# Mutating a nanobody against a Flavobacteriales peptidase M20

A tyrosine stands out among the leucines, isoleucines and charged residues of this mostly helical site. It belongs to peptidase M20 from Flavobacteriales, and the sequence used may represent just one domain of that protein.

Target: MEIPDKLKFEYLLSLDNHIETKGIDNRKETMKKIFEITKKIADLGFGEKDIHGITTDEEVYIKYEKWRKANNV

Starting nanobody (VHH): QVQLVESGGGSVQPGESLRLSCQASGRSVTFSAMAWYRQAPGKQRELVARISSSGDTKYGDSAWGRFTISRDNTRNTVYLQMTSLNVEDTAVYYCNGKVGVDGFPGLSIDYWGRGTQVTVSS

Computed backbone of the complex, before any changes:
């Protein structure tokens, strides 16, 4: 089984938002979001290698960019 | 939002040179590594060259000393100087950038450009 595509995209979005965010309090909130999504993925039975695979997969990235544009995020 | 934009592709004849550029938006973002990959029709994407933030380079077999990767940190840009081009170099060339995530040691995200076409034909 694979991580659902929508969850992969939400994970990538949470990382992008964190990378682009400035300010200690704002970055605490974006980090909290990353943890929330990471927990959702872990609760589905996936491990650290599966999660790291999201960030290095060019096919996932291409789909993510299309999804991001379609959802105006 | 981090975006990578390639330029400098085009059509050339065998033996000619091209210089590819890749400029990253999001200037607050520091790439731990940047790279060029290429993909010819019917082939898998392959590494052409990689450069770390410290300037260390690695070249794929296809480069064979003909290509040089360089990085201009003041312009947030990576370059690929290609010389002695031949028809086997025809491909879409993709820029790649790796960004670490603060607070998560060992975690990084790869960003990909949309690619620029290089065509070598007589």
């Amino acid at each position: 089984m694979e991580i659902p595509d929508k969850l992969k995209f939400e994970y990538l979005l949470s990382l992008d938002n964190h990378i682009e965010t400035k300010g200690i309090d704002n970055r605490k909130e974006t980090m909290k979001k990353i943890f929330e999504i990471t927990k959702k993925i872990a609760d589905l039975g996936f491990g650290e290698k599966d999660i790291h695979g999201i960030t290095t997969d060019e096919e996932v990235y291409i789909k993510y960019e299309k999804w991001r544009k379609a959802n105006n995020v | 939002q981090v975006q990578l934009v390639e330029s400098g592709g085009g059509s050339v004849q065998p033996g000619e040179s091209l210089r590819l550029s890749c400029q990253a938006s999001g200037r607050s973002v520091t790439f731990s590594a940047m790279a060029w990959y290429r993909q010819a029709p019917g082939k898998q994407r392959e590494l052409v060259a990689r450069i770390s933030s410290s300037g260390d380079t690695k070249y794929g077999d296809s480069a064979w000393g003909r290509f040089t990767i360089s990085r201009d940190n003041t312009r947030n840009t990576v370059y690929l100087q290609m010389t002695s081009l031949n028809v086997e170099d025809t491909a879409v060339y993709y820029c790649n950038g790796k960004v670490g995530v603060d607070g998560f040691p060992g975690l990084s995200i790869d960003y990909w450009g949309r690619g620029t076409q290089v065509t070598v034909s007589s």

The structures were all predicted, and every effect comes from comparing modelled interfaces, with nothing measured. Numbering is sequential along each chain and follows no antibody scheme. In each round a script mutated the best design so far, here called the reference.

## Round 1: I109F

Binder I109, in CDR3, rested against target L12, L15 and T55. Replacing it with phenylalanine was strongly disfavored by the calculation, and the starting design remained the reference.

The variant could not be placed reliably on the target. A rigid ring may have been hard to accommodate with the loop arranged as it was in this design.

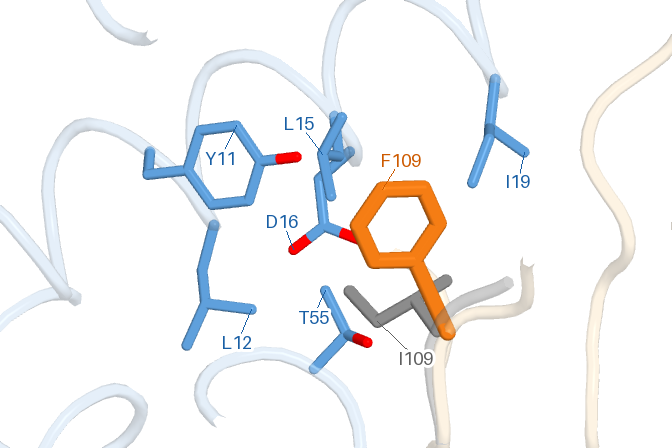
I109F laid onto the earlier design's pose near target L12, L15 and T55, with the old side chain gray, the new one orange and target residues blue. In every panel, a dashed line is a polar contact in that particular model; the discussion ignores those that don't recur across predictions.

## Round 2: R27T

The binder's R27, in CDR1, had no lasting contact with the target. With threonine there, predicted affinity was higher, and R27T was carried forward.

T27 made no persistent contact either, but CDR3 shifted. Binder L107 traded target H52 for L15, binder I109 left target L15 and gained D16 and I19, and binder S108 lost its backbone hydrogen bond to target T55. Removing a long, charged side chain may have acted indirectly, though the contacts do not show how.

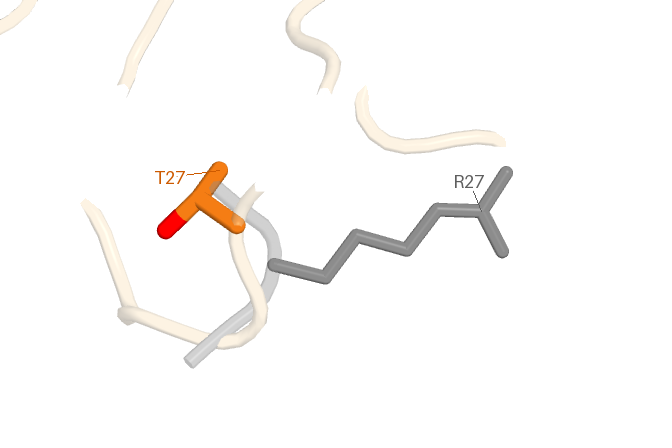
R27T, with no target residue close enough to be drawn.

## Round 3: I109F

In the new reference, binder I109 touched target L12, D16, I19 and Y61. Phenylalanine was tried again, and the modelled interface deteriorated sharply, so isoleucine stayed.

Once more, no dependable binding mode emerged. Evidently R27T alone had not prepared the loop to take the ring.

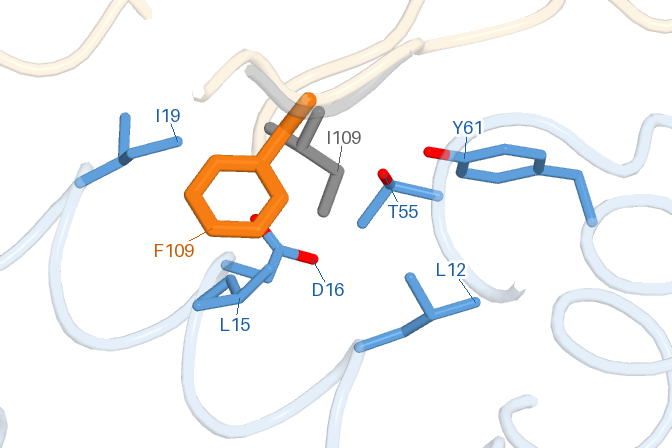
I109F laid onto the earlier design's pose, among target L12, L15, D16, I19, T55 and Y61.

## Round 4: L107R

Binder L107, in CDR3, lay against target L15. An arginine in its place was predicted to be severely damaging and was dropped.

The prediction did not settle on a convincing complex. Leucine against leucine is a simple hydrophobic contact, and bringing a charged group into it probably cost more in lost hydration than the surroundings could repay.

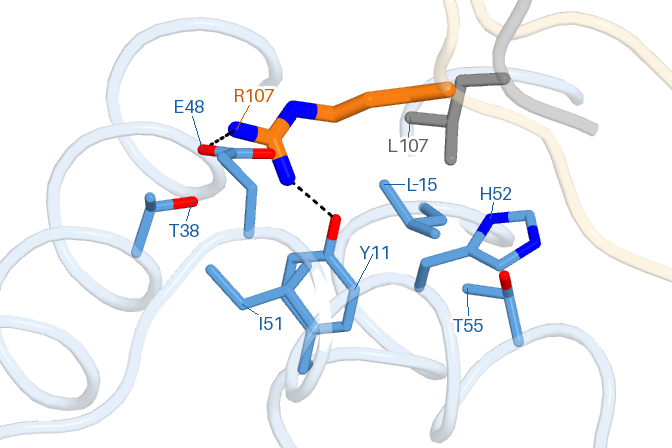
L107R, with nearby target residues including Y11, L15, E48, H52 and T55.

## Round 5: F104W

The ring of binder F104, also in CDR3, nestled against target M31, I34 and F35. Predicted binding was much weaker with tryptophan, so phenylalanine was retained.

The variant's placement was too uncertain to read contacts from. Tryptophan is also aromatic, but it is larger and carries a polar NH, and either feature could be a poor match for this nonpolar patch.

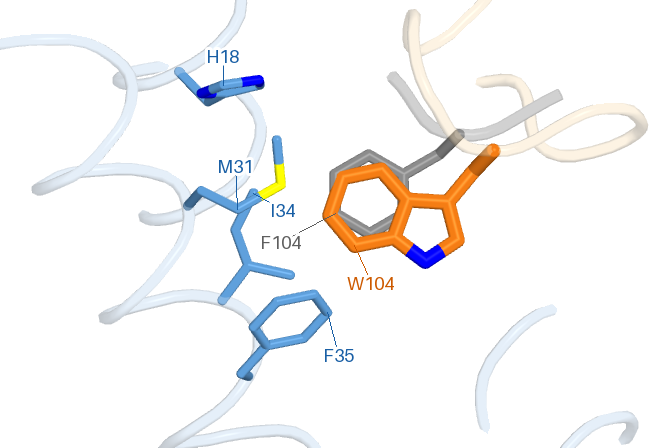
F104W beside target H18, M31, I34 and F35.

## Round 6: G100K

Binder G100, in CDR3, only grazed target I19. Mutation to lysine was favored by the calculation, and the reference now carried R27T and G100K.

The lysine found no consistent partner, but the loop's contacts changed. Binder S108 regained its backbone hydrogen bond to target T55, and binder D110 formed a backbone-to-backbone bond with the same residue. Binder I109 returned to target L15 and left D16 and I19, while binder L107 lost target L15. Glycine allows unusual backbone freedom, so replacing it may have narrowed the shapes available to CDR3. Nothing here showed that the positive charge itself mattered.

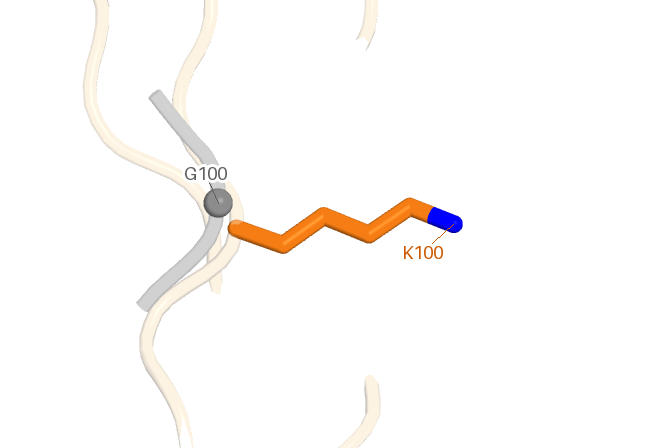
G100K, with no target residue within drawing range.

## Round 7: T27N

Binder T27 was just brushing target E20. Asparagine was predicted to be tolerated, with essentially no change, and threonine stayed.

N27 had no regular contact with the target. Both residues are small, polar and uncharged, which probably made them interchangeable at this peripheral position.

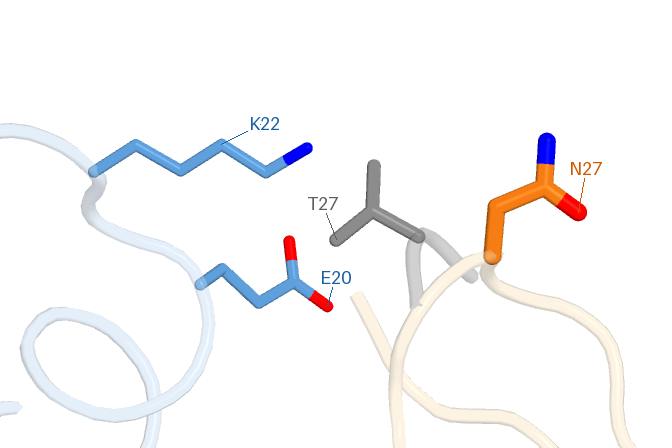
T27N near target E20 and K22.

## Round 8: I109F

Binder I109 now packed against target L12 and L15, and phenylalanine was tried on this background. The modelled interface improved, and I109F joined R27T and G100K in the reference.

F109 kept both target leucines and also reached D16, I19 and Y61, bridging two helical stretches. Binder L107 picked up target L15 and T55, and binder V2 came against target E20. In exchange, binder S108 and D110 gave up their backbone bonds to target T55, and binder Q1 stopped packing against target R68.

The broader nonpolar contact plausibly outweighed those losses. The only sequence difference from round 3 was G100K, which suggests that the ring needed the loop that mutation produced. Such a sharp reversal could also partly reflect the sensitivity of the prediction.

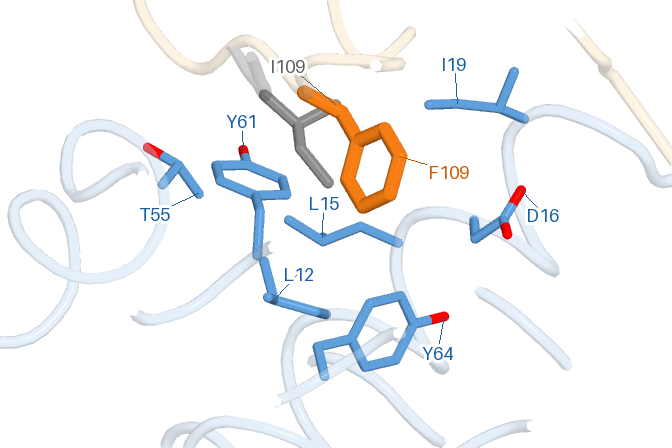
I109F surrounded by target L12, L15, D16, I19, T55, Y61 and Y64.

## Round 9: D110A

Binder D110, in CDR3, lay against target Y61 and shared a backbone hydrogen bond with it. Predicted affinity was lower with alanine, and the aspartate was kept.

A110 bonded backbone-to-backbone with target T55 instead. Binder S108 also bonded to T55 again, while binder L107 lost its packing there. Binder Q1 gained a hydrogen bond to target N17 and contact with R68. These gains apparently did not make up for the losses, suggesting that aspartate helped seat the loop against the target's tyrosine.

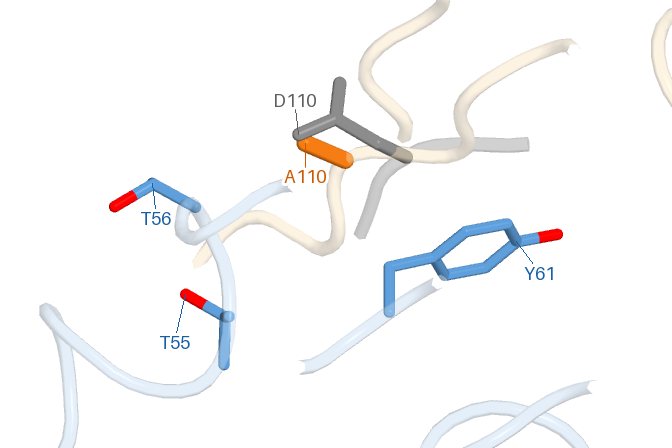
D110A next to target T55, T56 and Y61.

## Round 10: S108E

Binder S108, in CDR3, made only glancing contact with target T55 and Y61. Glutamate left predicted binding about where it was and was not adopted.

E108 skimmed the same residues. The side chain probably pointed mostly into solvent, where extra length and charge would make little difference.

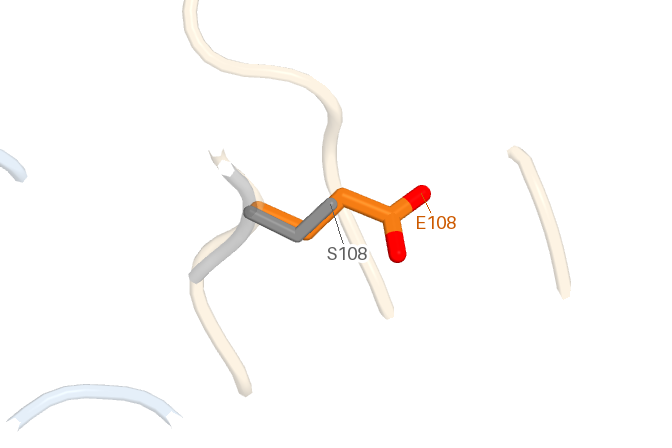
S108E, with no target residue near enough to be shown.

## Round 11: F109W

Binder F109 was in contact with target L12, L15, D16, I19 and Y61. Enlarging it to tryptophan was heavily disfavored by the calculation, leaving the reference unchanged.

No trustworthy complex was obtained. A space that accepted phenylalanine in only one of the backgrounds tried may have had no room for a fused double ring.

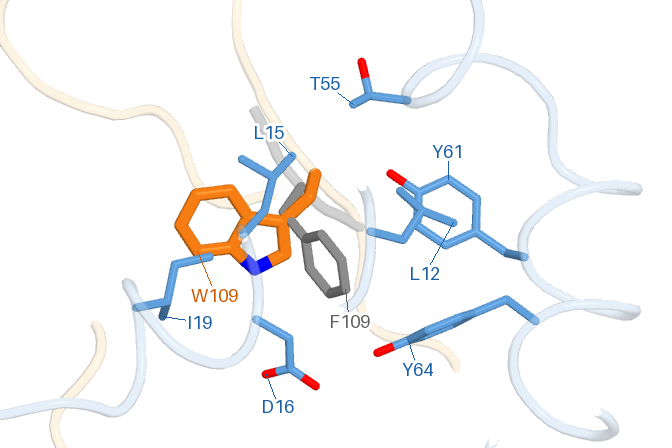
F109W laid onto the earlier design's pose, among target residues including L12, L15, I19, Y61 and Y64.

## Round 12: S54G

Binder S54, in CDR2, did not engage the target in any sustained way. With glycine, the modelled interface neither improved nor deteriorated appreciably, so serine remained.

G54 was equally uninvolved, as would be expected for a position away from the binding surface.

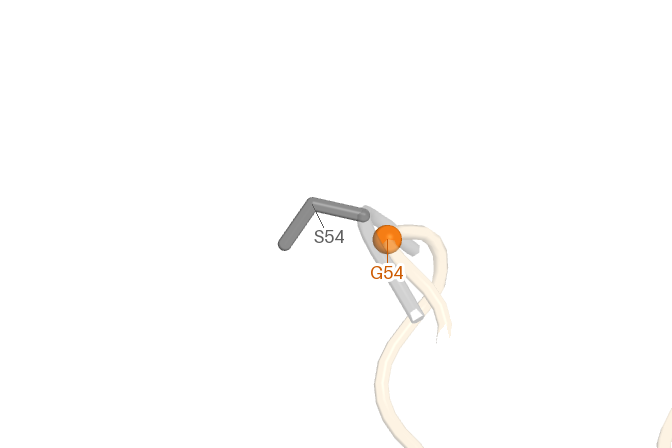
S54G, with no target residue close enough to appear.

## Round 13: L107I

Binder L107 sat against target L15 and T55. Its isomer, isoleucine, was predicted to be tolerated but brought no clear gain, and the reference kept leucine.

I107 held on to target L15 but not T55, and binder V101 now packed against L15 too. Together with the arginine result, this suggests that nonpolar character mattered more here than exact branching.

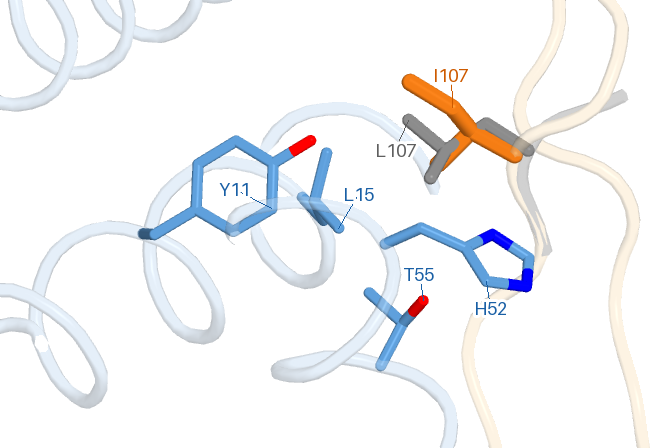
L107I near target Y11, L15, H52 and T55.

## Round 14: V101T

Binder V101, in CDR3, lightly touched target L15, H18 and I19. When it became threonine, predicted affinity was far lower, and the mutation was discarded.

The variant had no well-defined position on the target. Threonine has nearly valine's shape but swaps a methyl for a hydroxyl, which may have been unwelcome beside the target's leucine and isoleucine. Such light contacts do not fully explain the size of the effect.

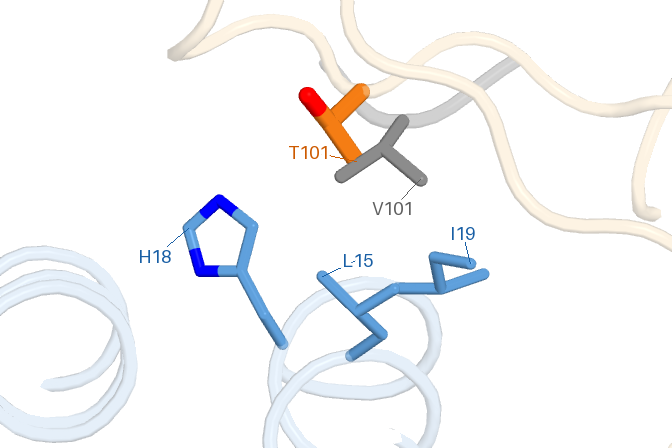
V101T beside target L15, H18 and I19.

## Round 15: D102A

Binder D102, in CDR3, formed a salt bridge with the target's R27 and a backbone hydrogen bond with target H18. Alanine was predicted to be highly damaging, so aspartate stayed.

The calculation could no longer dock the nanobody with confidence. Alanine cannot pair with arginine, and losing that charge pair probably freed this part of the loop.

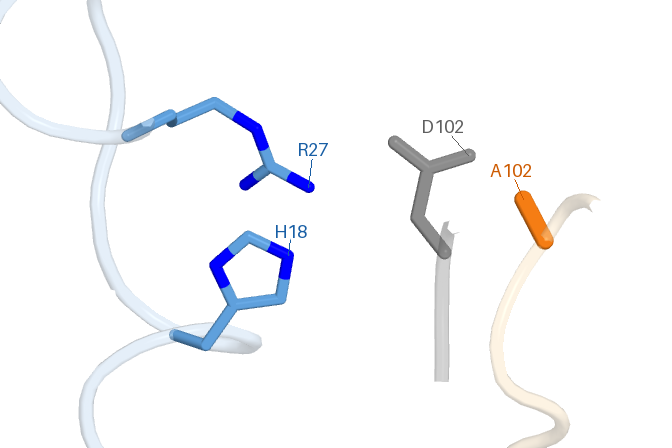
D102A laid onto the earlier design's pose, with target H18 and R27.

## Round 16: T27Y

Binder T27 had only marginal contact with target E20. Tyrosine made predicted binding much weaker and was not carried forward.

The resulting complex was too uncertain to interpret. Threonine and asparagine both fared better here than arginine or tyrosine, so this position may prefer a small side chain, although the contacts leave the cause open.

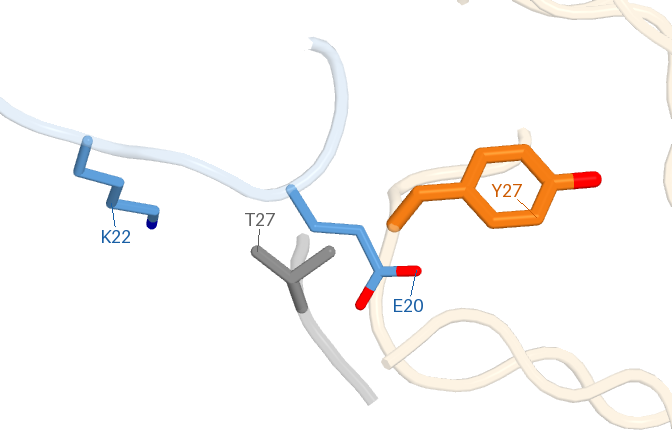
T27Y laid onto the earlier design's pose, near target E20 and K22.

## The final design

The best design was the reference from round 8, carrying R27T, G100K and I109F. Its interface was confidently modelled, and its predicted binding was far stronger than that of the starting nanobody.

Final sequence: QVQLVESGGGSVQPGESLRLSCQASGTSVTFSAMAWYRQAPGKQRELVARISSSGDTKYGDSAWGRFTISRDNTRNTVYLQMTSLNVEDTAVYYCNGKVKVDGFPGLSFDYWGRGTQVTVSS

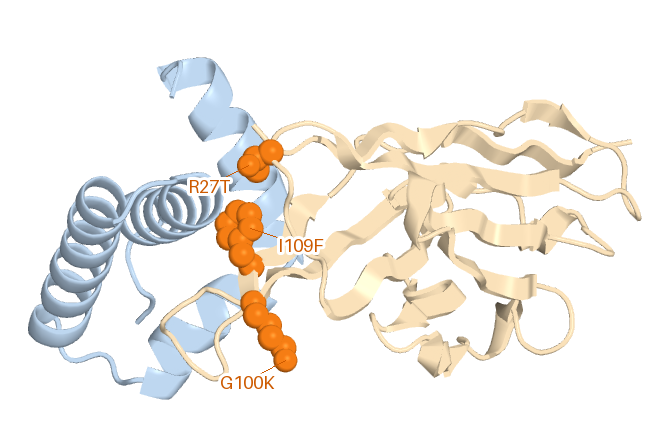
The whole final complex, with the target pale blue, the binder pale orange and the side chains that differ from the start as orange spheres.

## What this target wants from a binder

The predictions favor a CDR3 that covers the target's nonpolar surfaces with closely fitted side chains. At binder position 109, phenylalanine spanning target L12, L15, D16, I19 and Y61 did best, but only once G100K was present. They also favor phenylalanine at binder 104 against target M31, I34 and F35, leucine or isoleucine at 107 against target L15, and valine at 101.

Among polar contacts, the calculation favors aspartate at binder 102, paired with the target's R27, and at binder 110, against target Y61. Other modelled contacts went untested, including binder Y111 with target D16, W112 with target Y61, V29 and V99 with target I19, R45 with target E58 and I62, and the N-terminus with target E20.

At the periphery, the predictions favor a small polar residue at binder 27 and lysine over glycine at 100, and they were indifferent to the mutations tried at 54 and 108. They argue against tryptophan at 104 or 109, arginine at 107, threonine at 101, alanine in place of either aspartate, and bulky residues at binder 27.